# A minibinder against a strand edge and its aromatic loops

A phenylalanine sat in a loop of the target, just ahead of a strand whose edge was open to pairing, with neighbouring tyrosines on another loop nearby. This was the site on the C-deglycosylation enzyme beta subunit from Novosphingobium, and the binder was a 64-residue miniprotein. Every structure and binding effect here was computed rather than measured, and any could be mistaken.

The target sequence: MLEKHMVVTRHFNNVYDDGVATGFRLGVRIPYYRGVWLAVISRFELTVDGDAFAPDTLRVAYKGEEYSMEELAVAETVHWDFGDVLTLIAPKAGGLDPGLHRVELALTLLPAFTTIVGRTERALTLVQ

The starting binder: QDHESLELTFPSPPTPAQKQEIVLIVLYHKKLIGSLTRDQVRRMLKNVKDKEFVEYVIDIIEKQ

This is the structural model for those sequences.
């Protein structure tokens, strides 16, 4: 695996509904030494080009299902496997412009007895 | 410029089991990003309420 960062470069693109960009997606690897159940995820905090997204508007797609943050909090039987890419989806009418974007992500996990906050800041290229 | 960090928070001084967990997390993060400086480890563990243990972890990491 060539890339070890929490935020994955190859899964950064707009999301479309009937040919209209409704937002964008971002690939995320767990910043922990093992996988966790989805309900262990407490919060994503996403900023792109200085624009912060309200955490409650973010959605997650993983293993063929899509979750609101409320649904994610009770997803106790779905395991985010170590090294696996989970898709974070942010709403944005018209999506992002093609080209380079500065992406900041903080992920808060609540495994037993611990609060883990992973933070990353990356420049990522959006193609489409 | 790309930056990646990990921070641990405990409400109380870590128990022995939590200390074992802290070591595993720090060693894994070092493997993930290639190296950790003393300052980076201190930032990761700034909210760990056992500073003698934090210095112990730093010493372990420098020997790796």

The binder's first strand ran along target residues Thr115 to Glu121, while its first helix lay against the target's Phe113, Tyr32 and Tyr33. Each variant was made from the best design so far, which we will call the template.

## The first helix and the paired strand

Relative to the template, A17E with L24Q seemed, in the prediction, to disfavor complex formation. Neither position in the binder's first helix had a steady target contact, and the variant could not be placed reliably, so the contacts offered no explanation.

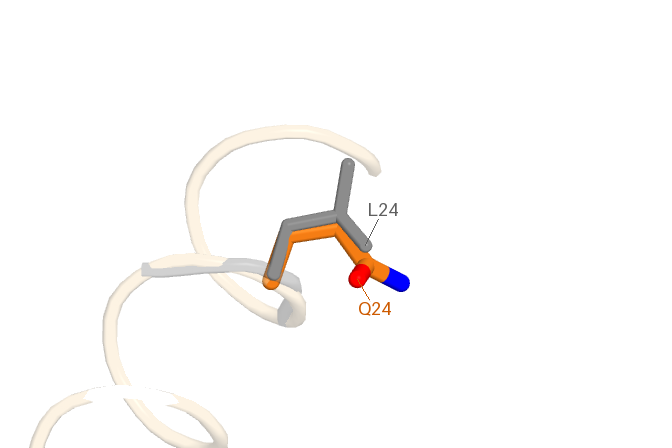
L24Q is shown with the old side chain gray and the new one orange; target residues, blue in these close-ups, are too distant to appear here. The close-ups each come from a single predicted structure, whose polar contacts are dashed; some don't hold up in repeat predictions, and the text doesn't count them.

The variant with D2V, H3Q, L8Y and E21V was predicted to bind less tightly than the template, with no dependable pose. Binder Asp2 had formed a salt bridge with target Arg122, and binder Glu21 had hydrogen-bonded to target Tyr32 and Tyr33, bonds that valine's side chain cannot make. Binder His3 and Leu8, which met the target strand, changed too, so blame could not be assigned.

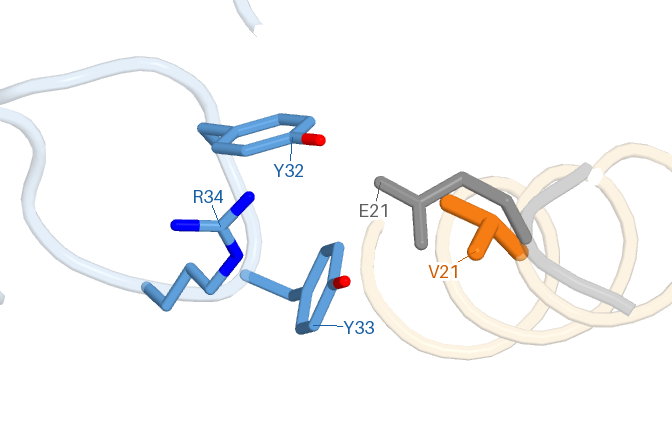
E21V, laid onto the template's pose, is shown with target Tyr32, Tyr33 and Arg34.

H3M with L6V was expected to render the binder less potent at binding, and its position became uncertain. Binder His3 had paired with target Glu121 through the backbone, which methionine could also do. Binder Leu6 had rested on target Ile116, where the shorter valine perhaps fell short.

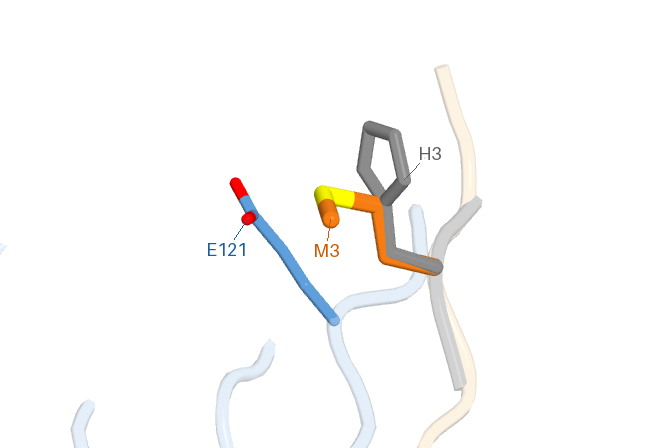
H3M is shown beside target Glu121.

With L8F and F10T in place, modelled binding was weaker, and no clear arrangement emerged. Binder Leu8 had touched target Ile116, and binder Phe10, just past the strand, had lain on target Thr114. A ring was added at one position and removed at the other, and either might have spoiled the fit.

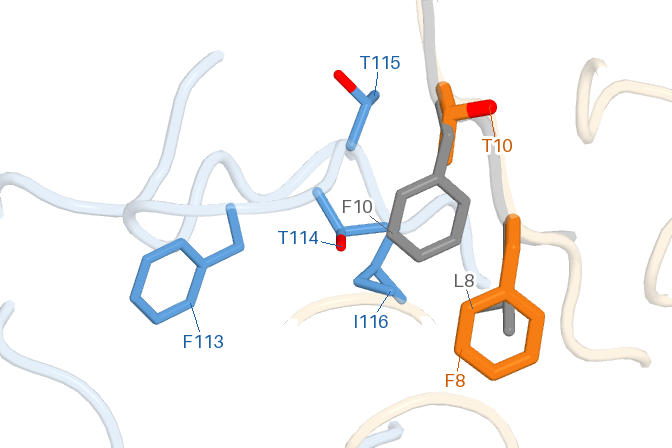
L8F and F10T are shown with target Phe113, Thr114, Thr115 and Ile116.

The predicted interaction suffered with L8I and I25H, and the pose was unresolved. Binder Ile25 had sat against target Tyr32 and Tyr33, a surface that plausibly suited the more polar histidine less. The altered branching at binder position 8, beside target Ile116, could also have mattered.

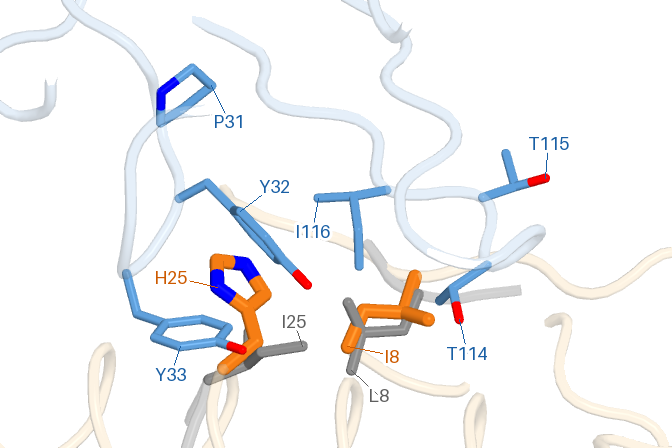
I25H and L8I are shown with target Pro31 to Tyr33 and Thr114 to Ile116.

## The face toward the tyrosines

The variant carrying H3N, Q18R, E21R and Y28F lost predicted affinity and could not be docked convincingly. Binder Gln18 had hydrogen-bonded to the backbone of target Phe113, and binder Glu21 to the target tyrosines. Long, positive arginines may have suited neither place, though the changes in the binder's strand and at its Tyr28 clouded that inference.

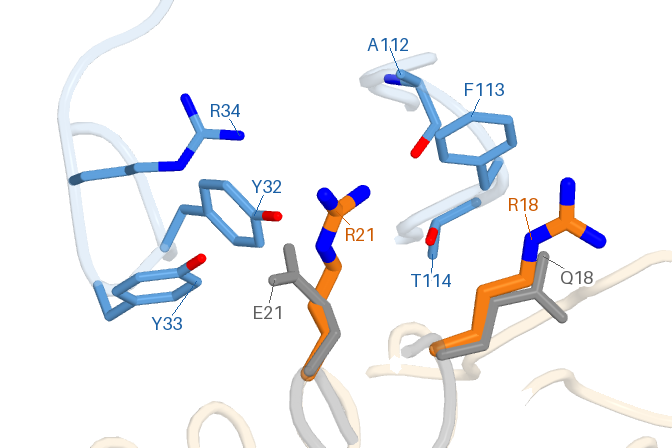
E21R and Q18R, overlaid on the template's pose, are shown with target Tyr32 to Arg34 and Ala112 to Thr114.

E7G with Y28K seemed to disfavor the modelled complex, leaving its geometry in doubt. Binder Glu7 had paired with the backbone of target Val117, and a flexible glycine may have loosened that strand. Lysine also put a charge where binder Tyr28 had met target Tyr32, Tyr33 and Phe82.

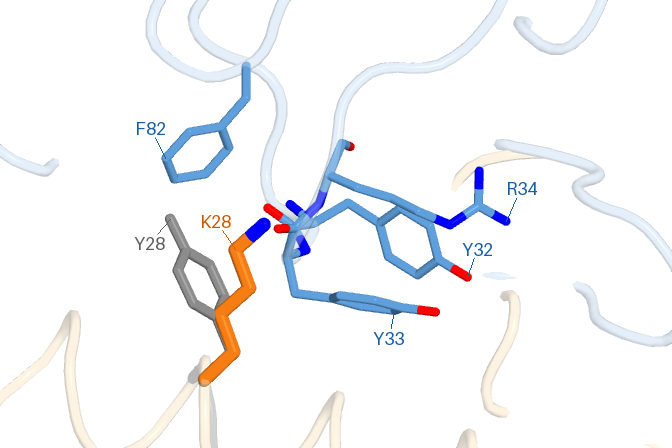
Y28K, placed on the template's pose, is shown with target Tyr32, Tyr33, Arg34 and Phe82.

The variant with T9I, Y28N, H29F and I33V might well bind more tightly, according to the prediction, and it became the template. On the binder's strand, Ile9 kept threonine's backbone bond to target Thr115 and added packing against that residue and target Val117. In the helix, binder Asn28 retained only target Tyr33, but binder Phe29 reached target Leu2, Tyr32 and Tyr33, where histidine had made no steady contact. Binder Val33 newly touched target Met1, and binder Glu21 traded the tyrosines for the backbone of target Phe113. The new nonpolar contacts probably helped, though no single change could be credited.

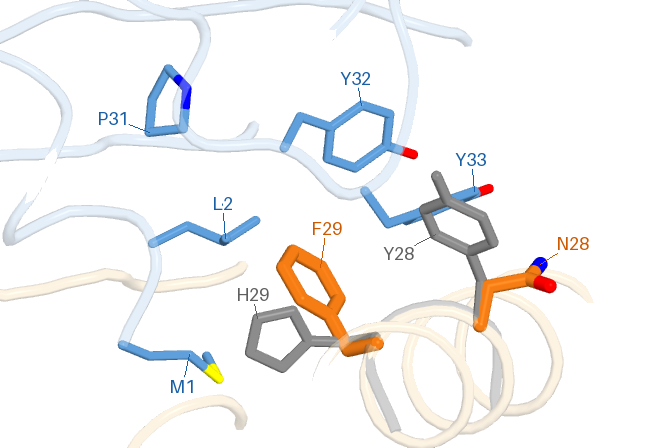
Y28N and H29F are shown with target Met1, Leu2, Pro31, Tyr32 and Tyr33, the old binder laid onto the new pose.

## The strand's ends and the helix tip

S5N with P11L was predicted to make the binder less potent than this new template, with an unsettled pose. Binder Ser5 had paired with the backbone of target Arg119, while binder Pro11, in the following loop, had no steady contact. Asparagine is often a poor strand former and may have disturbed the pairing.

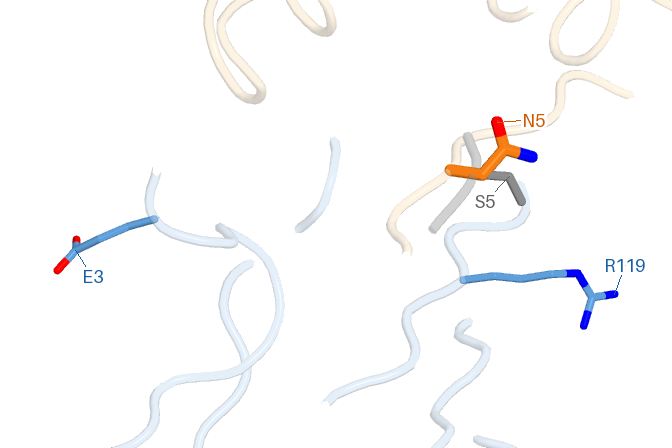
S5N is shown with target Glu3 and Arg119.

With E4K and L32Y in place, computed binding was far weaker, and no trustworthy complex emerged. Binder Glu4 had lain against target Thr120, and binder Leu32, near the helix tip, against target Leu2, Tyr33 and Phe82. The reversed charge near the target's basic residues, or the bulkier tyrosine, could have been responsible.

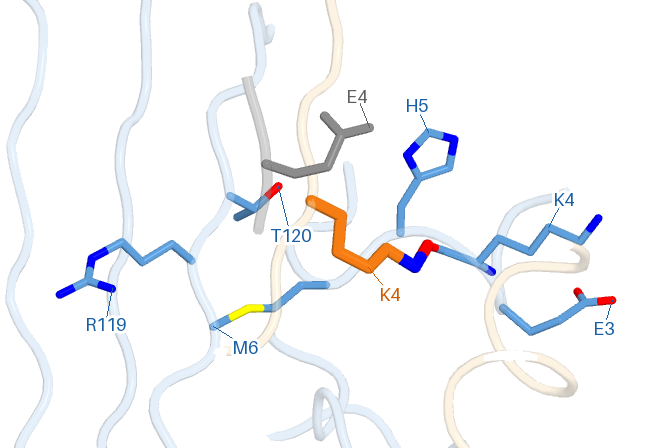
E4K is shown with target Glu3 to Met6, Arg119 and Thr120.

## The binder's body and the aromatic contacts

The predicted interaction benefited greatly from V48L alone, which was carried forward. Neither valine nor leucine at this binder loop position touched the target steadily. Elsewhere, binder Phe10 and Ile22 came to rest on target Phe113, while binder Leu8, Ile9 and Ala17 let go of target Thr114, Val117 and Phe113, respectively. Leucine may have acted indirectly, by adjusting the binder's own packing.

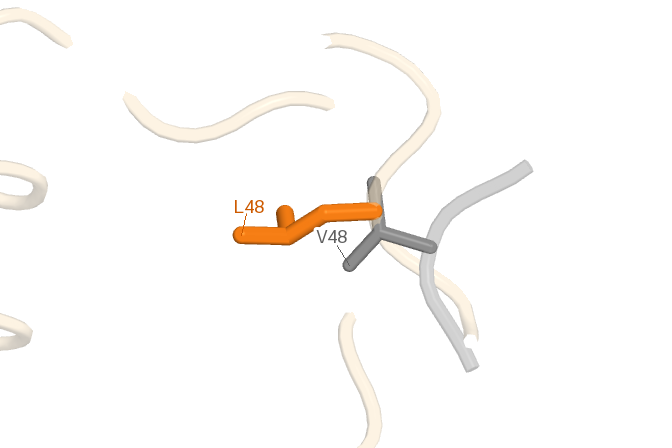
V48L is shown with no target residue near enough to draw.

The variant with F10Y, E21W, F29Y and L32Y lost a great deal of predicted affinity, and its placement was unreliable. In the template, binder Phe10 touched target Phe113 and Thr114, and binder Glu21 touched target Phe113 and again hydrogen-bonded to target Tyr33. Binder Phe29 and Leu32 now met target Pro31. Every replacement was larger, so crowding was a plausible cause.

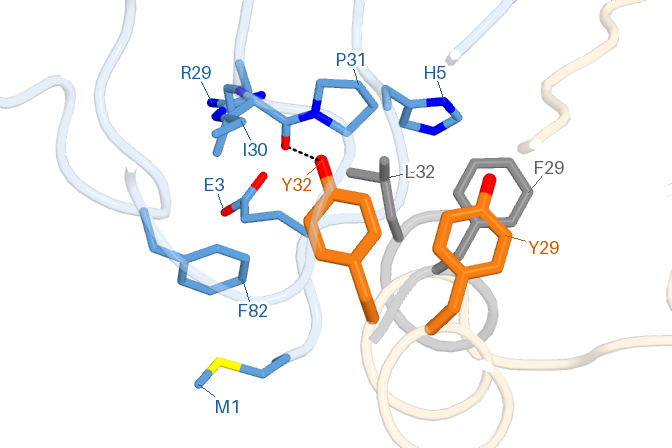
L32Y and F29Y are shown with target residues including His5, Pro31 and Phe82.

Together, S5W, L6N, L24K and L32H seemed to disfavor the modelled complex strongly, and no pose stood out. Binder Leu6 had touched target Pro31 and Ile116, binder Leu24 target Tyr33, and binder Leu32 target His5 and Pro31. Making these leucines polar probably cost nonpolar packing, although tryptophan in the paired strand may have contributed.

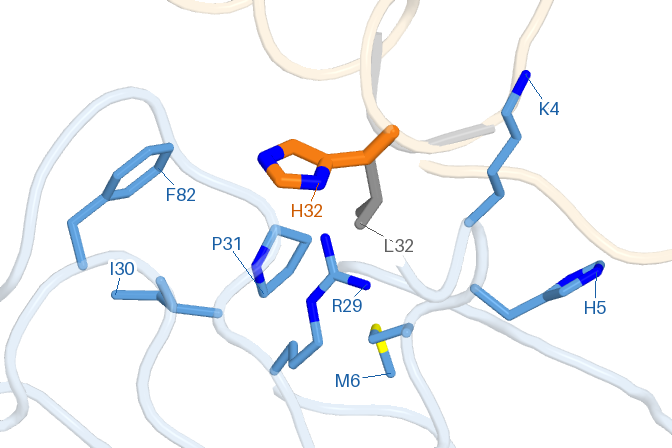
L32H, set on the template's pose, is shown with target Lys4 to Met6, Arg29 to Pro31 and Phe82.

## The second helix and the edges of the site

Taken alone, M44A was expected to bind more tightly, and it joined the template. This position in the binder's second helix had no steady target contact before or after. Binder Leu6 lost its contact with target Pro31, which did not explain the gain.

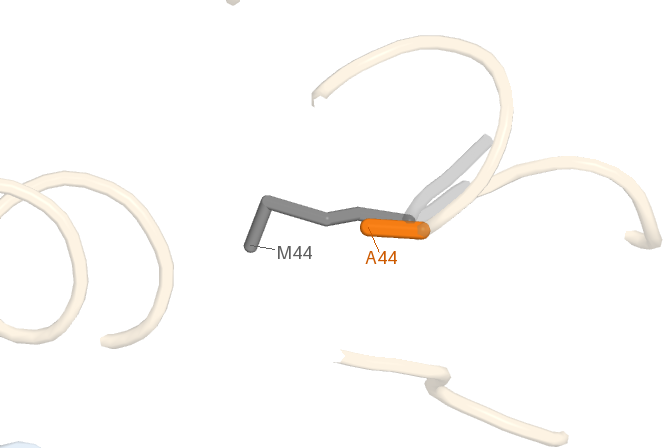
M44A is shown with no target residue within drawing range.

H3D, E4L, E7W and L32A were predicted to render the binder far less potent, with no credible pose. Binder Leu32 had by then nestled among target His5, Met6, Arg29 and Pro31, a space alanine would probably underfill. Leucine could not reproduce side-chain hydrogen bonds from binder Glu4 to target His5 and Thr120. The other changes fell on binder residues that paired with the target strand.

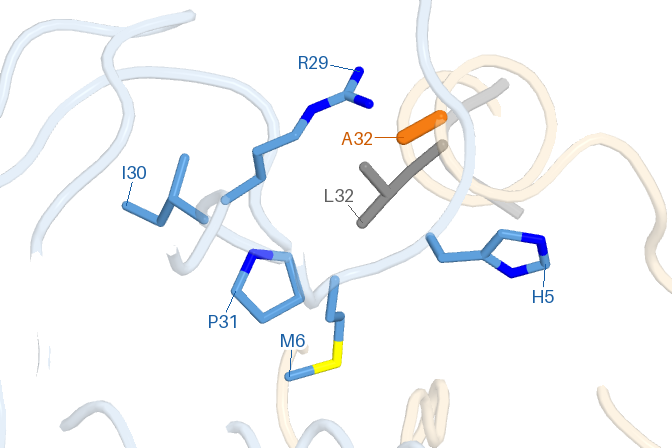
L32A, superposed on the template's pose, is shown with target His5, Met6 and Arg29 to Pro31.

With P11T and R43Q in place, predicted binding was stronger, and both were kept. Binder Pro11 had only grazed target Phe113 and Thr114, and threonine made no steady contact. Position 43 in the binder's second helix made none with either side chain, so the gain went unexplained.

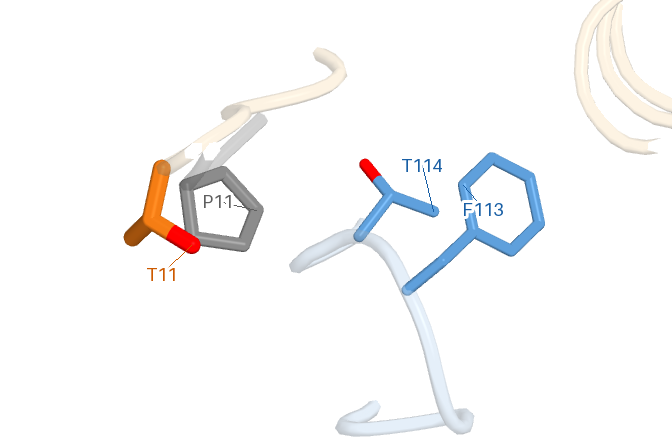
P11T is shown with target Phe113 and Thr114.

## What the target wanted

That variant was the best overall, combining T9I, P11T, Y28N, H29F, I33V, R43Q, M44A and V48L. It was predicted to bind far better than the start, through a well-defined interface.

The final binder: QDHESLELIFTSPPTPAQKQEIVLIVLNFKKLVGSLTRDQVRQALKNLKDKEFVEYVIDIIEKQ

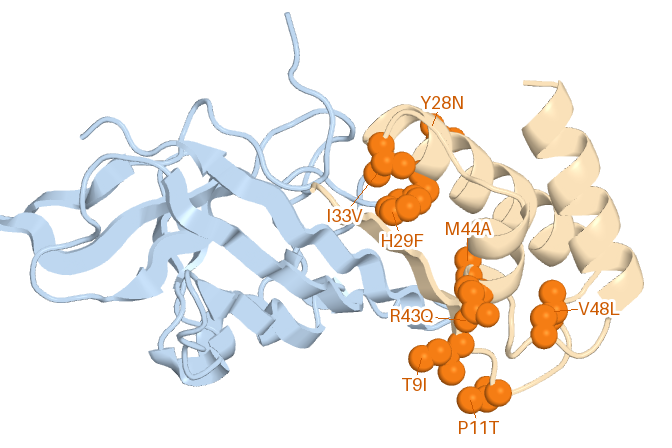
The whole final complex is shown with the target pale blue, the binder pale orange and the changed side chains as orange spheres.

The predictions favored a binder strand pairing through positions 3, 5, 7 and 9 with target Glu121, Arg119, Val117 and Thr115. Acidic side chains lined it, with binder Asp2 and Glu7 bridging to target Arg122 and Arg119, and binder Glu4 bonding to target His5 and Thr120.

They also favored nonpolar cover for the loops: binder Phe10 and Ile22 on target Phe113, binder Leu24 and Ile25 at the target tyrosines, and binder Phe29 and Leu32 on target Pro31. Polar residues fitted alongside, with binder Gln18 on target Phe113, and binder Glu21 and Asn28 at target Tyr33. Away from the interface, Leu48 and Ala44 each improved predicted binding on their own.

The predictions argued against glycine or asparagine in the paired strand, against losing the acidic residues, and against replacing binder Leu8, Phe10 or Leu32. Every variant that altered Leu32 fared far worse, whether the replacement was larger, smaller or more polar. These changes always came with others, however, so each warning remained an inference.